The target is a helix-turn-helix domain-containing protein from Rhodobacterales.

Target sequence: MPRSIPNYELYGDLLAGRAPDPIHLEPIRERSSQHDWTIRVHSHRRLAQIFLFRSPDVLFSLGDVQHRTTHPTLLVIHPGIPHGFRFDEDVVGDVLSIRVGEVPRRLYDRFAAFESPTDAVFSKPDTPRFEDIVILFEQLGKTYQRLDSRRVEIMTALVDLITLYLTGNQSSKLSPIPANAADHLGRQDLQAHAFCVLLEENFRQSWAVSDYASHMGLSASHLTRICRGVMDAAPNSLVRQRRVLEAKRLLEYTSLPLSEIAHRSGFRDTTFFNRTFKSFVGVPPNAYRSGLDR

Starting minibinder: SRAKLEQRRFDDIQNAEDMLRELEKLKEKYGVNSPEFRELFRQIRELLEEVKNAELTKETLDRLEEKVLSLMDKHEEFKKRVKAEN

A model of the two together, with the target as the first chain:
Amino acid sequence: MPRSIPNYELYGDLLAGRAPDPIHLEPIRERSSQHDWTIRVHSHRRLAQIFLFRSPDVLFSLGDVQHRTTHPTLLVIHPGIPHGFRFDEDVVGDVLSIRVGEVPRRLYDRFAAFESPTDAVFSKPDTPRFEDIVILFEQLGKTYQRLDSRRVEIMTALVDLITLYLTGNQSSKLSPIPANAADHLGRQDLQAHAFCVLLEENFRQSWAVSDYASHMGLSASHLTRICRGVMDAAPNSLVRQRRVLEAKRLLEYTSLPLSEIAHRSGFRDTTFFNRTFKSFVGVPPNAYRSGLDR
Amino acid sequence: SRAKLEQRRFDDIQNAEDMLRELEKLKEKYGVNSPEFRELFRQIRELLEEVKNAELTKETLDRLEEKVLSLMDKHEEFKKRVKAEN
């Protein structure tokens, strides 16, 4: 099988021309079939995730260690934890993704209880009420596919129940397996992750590529090659995308003037802000805000 | 895609403009105006104009990006020398 292309569309879905849901549910088969059934090791600083594997025999990485399931398993990914997968074509399950900061704080606080990767694995034999959690995932799926004005509220309540059941259980002990060289997290993948961490902390500041690179002990050209190779985007483009995402949120949730939104999002120039926003979102910021009332 | 090629061109423009801005700051802070400074400034400005006027093809942008990365290395070495001397 050919090697998969990493799925580092860091901000792409969030920049689409509609307000995104803070809770996203996707069948694993649909996500993985576009990547030749392999998802390279990566991380999401802004997402907490719950994978439900209904089929056994999933190979996954948490941090630097690989694991293999032998039973249906729930896997909780705390934001920023590197992870990756290899699936059979027969894989059955779902990925629940939750944008931290866009859900009630109690949900975020419960995900913080899964700080260690080894505390975040729940196999069916070791998890009382596992089947109850599966039923809640089925309800998430039904709710997610319906046009309902209370969809986000209902999905939040279902996630609330799922996390309550999980925090009452002990995680399963998995035996690590030796990583093979083809599955090992590459140095460039780790460097790309470190850049994403710095970007999230500093995107509002007037940092050039050289500033990010200096904090990482890299040359600006080396950082650029890493971001191009791993994420198919230069560092400056990734910073612009994050700034536009911030502005999109401020437009959705505040009544601040456009000039204030631009400055709070890290833009120094309102003209540049308007052009950049339109380039990534498809419409100017004022039109985007007006369209929210449709 | 065309949109992706435009973003690549814009990245190169932004990198070149950042390098020119940083060179102006070195001139203002340390009074640098050596032949090396002027030649580096000229090369970056020339590349900036080339990127702005380039045809949007993958081949052209691959070539121009490598030129930008090469100048970023020269620019970094120059900045280090100026700061070490001051």

Every structure and binding outcome here is a computed prediction, not a measurement.

## Mutant 1: Q7→D and Q14→E

We begin on the binder's first helix. Q7 hydrogen-bonds to the target's R240 and S279 and rests against F280, while Q14 touches N236 and also hydrogen-bonds to R240. Making both acidic gives a better predicted binder, which becomes the current lead. D7 and E14 each form a salt bridge with R240, and hydrogen-bond to S237 and N236 respectively. Charge pairing probably helps, though we cannot credit either mutation alone.

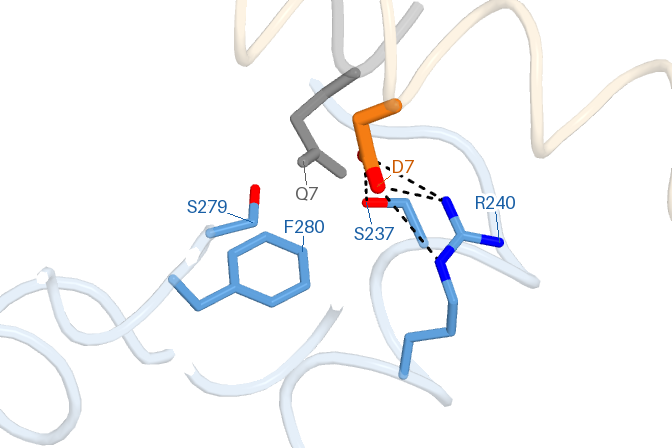
Q7→D, with the old side chain gray, the new one orange, and target S237, R240, S279 and F280 blue. Dashes in these pictures mark polar contacts in a single prediction; the discussion ignores those that don't recur across predictions.

## Mutant 2: D73→E

On the binder's third helix, D73 hydrogen-bonds to target S221. Lengthening it by one carbon is predicted to be strongly deleterious. E73 trades that bond for a salt bridge with target R225, suggesting that short reach matters more here than another charge pair.

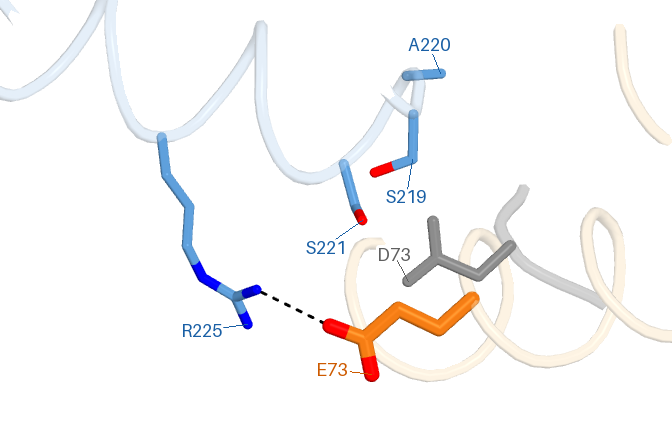
D73→E near target S221 and R225.

## Mutant 3: E6→D and E65→W

Binder E6 has no stable partner on the target, whereas E65 pairs with target R228. This mutant is a much poorer predicted binder. D6 remains unengaged, and W65 lies against target T224, R225 and R228. Apparently the added packing cannot replace the salt bridge.

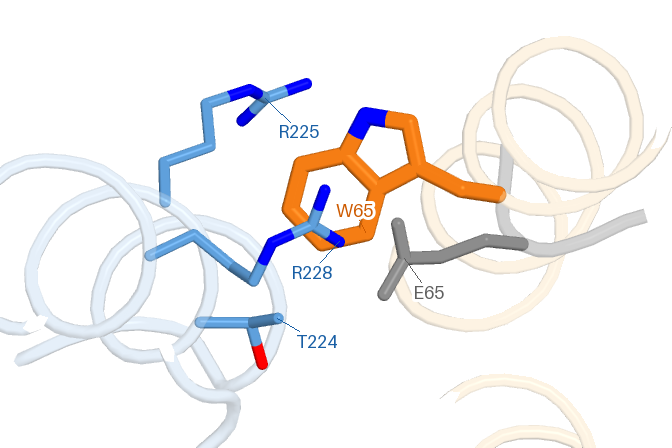
E65→W beside target T224, R225 and R228.

## Mutant 4: E6→K and E65→K

Now the same two glutamates, one free and one paired with target R228, turn positive. Again, the predicted effect is severely deleterious. K6 finds no lasting contact, and K65 sits against R228, where like charges probably repel.

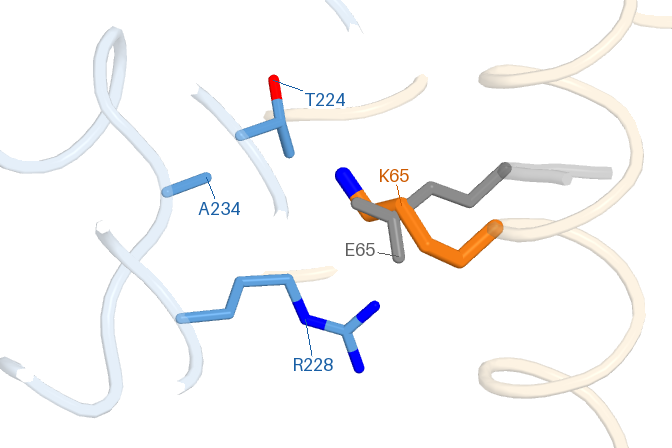
E65→K with target T224, R228 and A234.

## Mutant 5: F10→Y and E14→K

Binder F10 leans on target R240 and F272, and E14 bonds to N236 and R240. Together, the mutations make a far poorer predicted binder. Y10 keeps the same neighbours, but K14 loses the salt bridge and only grazes N236, making the charge reversal our likelier suspect.

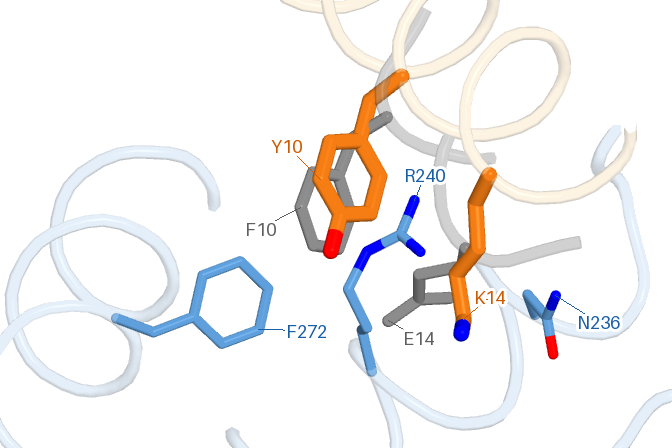
F10→Y and E14→K near target N236, R240 and F272.

## Mutant 6: D11→E and D18→E

Binder D11 bridges target R228 and R240 and contacts A234 and N236, while D18 touches A208. Extending both is predicted to be highly deleterious. E11 keeps R240 but loses R228, and E18 only brushes A208 and S210. Aspartate may fit better between the two arginines, although either mutation could be responsible.

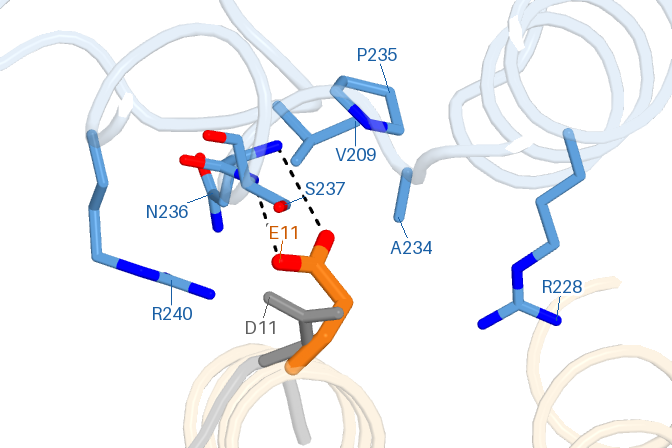
D11→E among target R228, A234, N236, S237 and R240.

## Mutant 7: D7→Q and E65→Y

Binder D7 engages target S237, R240 and F280, and E65 pairs with R228. The result is a much poorer predicted binder than the current lead. Q7 returns to S279 and still touches F280, while Y65 rests on T224 and R228. Two salt bridges disappear, plausibly explaining the drop.

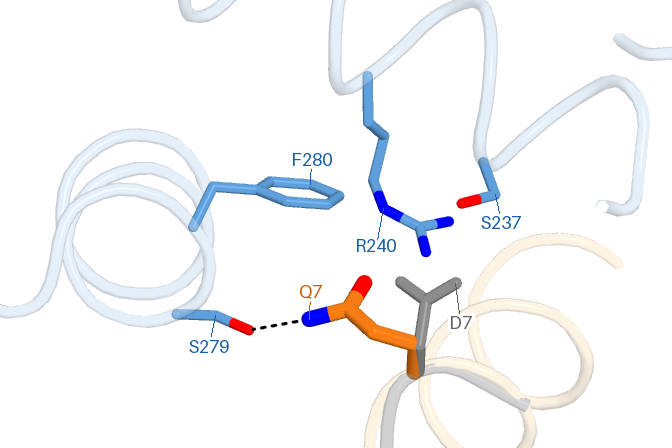
D7→Q near target S237, R240, S279 and F280, with the old binder overlaid on the new pose.

## Mutant 8: E14→N

Here binder E14, the partner of target N236 and R240, changes alone. The mutation is predicted to be sharply deleterious. Shorter and uncharged, N14 scarcely reaches R240, and binder D11 also loses R228 and N236. This supports the need for an acid at position 14.

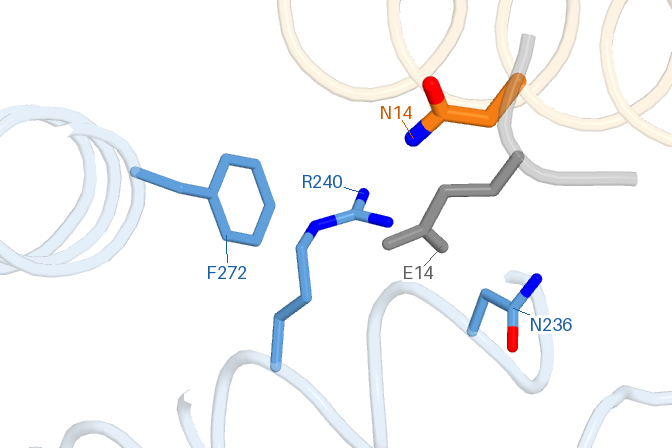
E14→N with target N236, R240 and F272.

## Mutant 9: F10→M

The binder's ring against target R240 and F272 gives way to a flexible chain. That is predicted to be beneficial, so M10 joins D7 and E14 in the current lead. Methionine touches the same two residues, and E14 loses its hydrogen bond to target N236. Perhaps methionine fits more easily, but the contacts do not explain the gain.

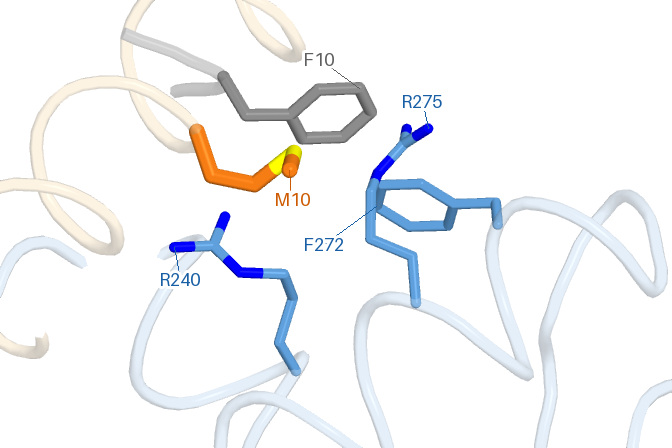
F10→M beside target R240, F272 and R275.

## Mutant 10: D11→T and D73→F

Recall that binder D11 pairs with target R228 and R240, and D73 bonds to S221. Replacing both yields a far poorer predicted binder. T11 hydrogen-bonds to N236 and R240 but cannot form salt bridges, F73 hardly meets S221, and binder E65 loses its bridge to R228. Any of these losses could contribute.

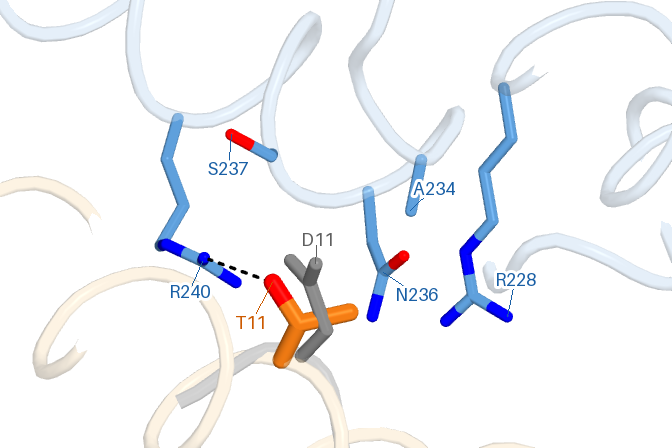
D11→T among target R228, N236, S237 and R240.

## Mutant 11: R8→E

Binder R8 sits close to another positive charge, target R228. Reversing its charge is predicted to be roughly neutral, and the current lead keeps R8. E8 makes only glancing contact with R228 and no salt bridge, so this position seems peripheral.

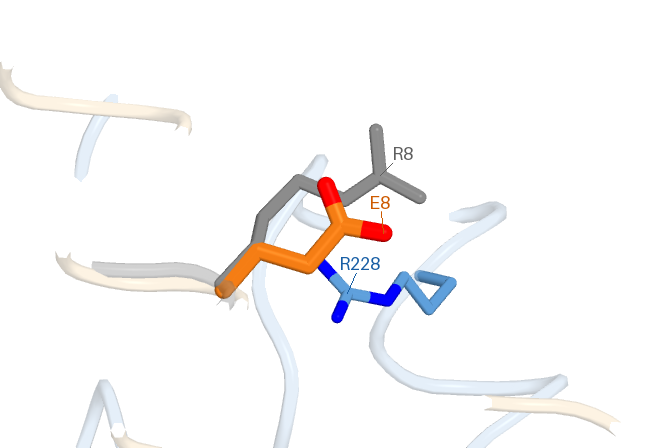
R8→E near target R228.

## Mutant 12: N15→M and M72→Y

Binder N15 hydrogen-bonds to target N236, and M72 rests on A220. This pair gives a poorer predicted binder. Y72 keeps A220 and adds a hydrogen bond to target S210, but M15 merely skims T224 and N236, and binder D11 loses N236 too. Those losses may outweigh the new bond.

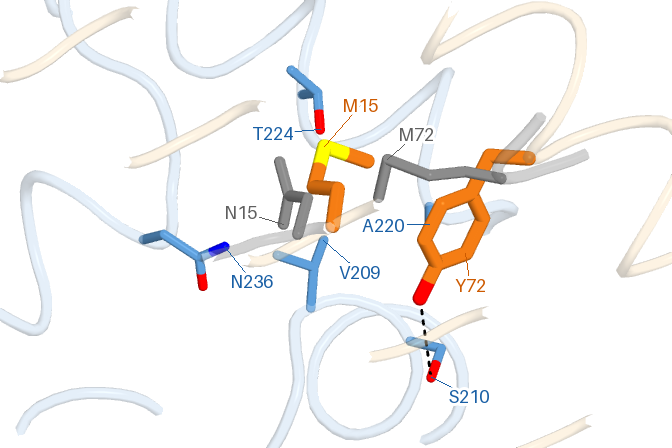
N15→M and M72→Y with target S210, A220, T224 and N236.

## Mutant 13: E14→D

Binder E14, packed and paired with target R240, is shortened but keeps its charge. The change is predicted to be deleterious. D14 still bridges to R240 and hydrogen-bonds to N236, but target R228 switches from binder D11 to D12. Glutamate's reach may keep the surrounding network better aligned.

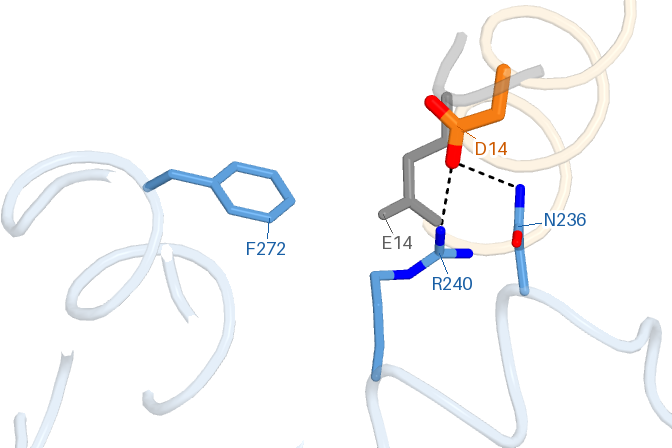
E14→D near target N236, R240 and F272.

## Mutant 14: D12→G and E17→D

Neither D12 nor E17, both on the binder's first helix, consistently touches the target. Changing them gives a better predicted binder, and both mutations enter the current lead. The new residues make no lasting contact either. Elsewhere, binder M10 leaves target R240 and gains T276, and binder E22 hydrogen-bonds to S210. Glycine usually destabilizes helices, and the contacts offer no clear explanation, so the effect may be indirect.

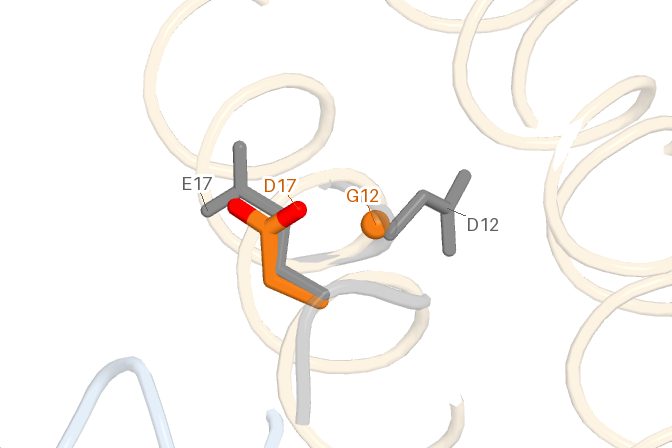
D12→G and E17→D, with no target residue near enough to show.

## What this target wants

The best design carries Q7→D, F10→M, D12→G, Q14→E and E17→D, and is a far better predicted binder than the start.

Final sequence: SRAKLEDRRMDGIENADDMLRELEKLKEKYGVNSPEFRELFRQIRELLEEVKNAELTKETLDRLEEKVLSLMDKHEEFKKRVKAEN

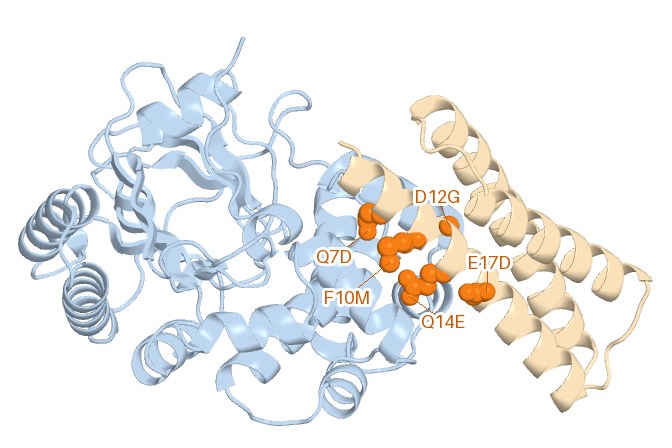
The final complex, with the target pale blue, the binder pale orange and the mutated side chains as orange spheres.

So, the predictions favor an acidic face on the binder's first helix. D7, D11 and E14 surround target R240, and D11 shares R228 with E65 from the third helix. Length appears to matter alongside charge, with glutamate preferred at 14, and aspartate at 73 and probably 11.

Around these charges, the predictions favor methionine at binder position 10, against target F272, R275 and T276. The best design also keeps hydrogen bonds from N15 to target N236 and from D73 to S221, with hydrophobic L69 and M72 along the target helix bearing A220 and T224.

The predictions argue against neutral or positive residues at binder position 14. They point the same way at 7, 11 and 65, although there our evidence comes only from paired mutations.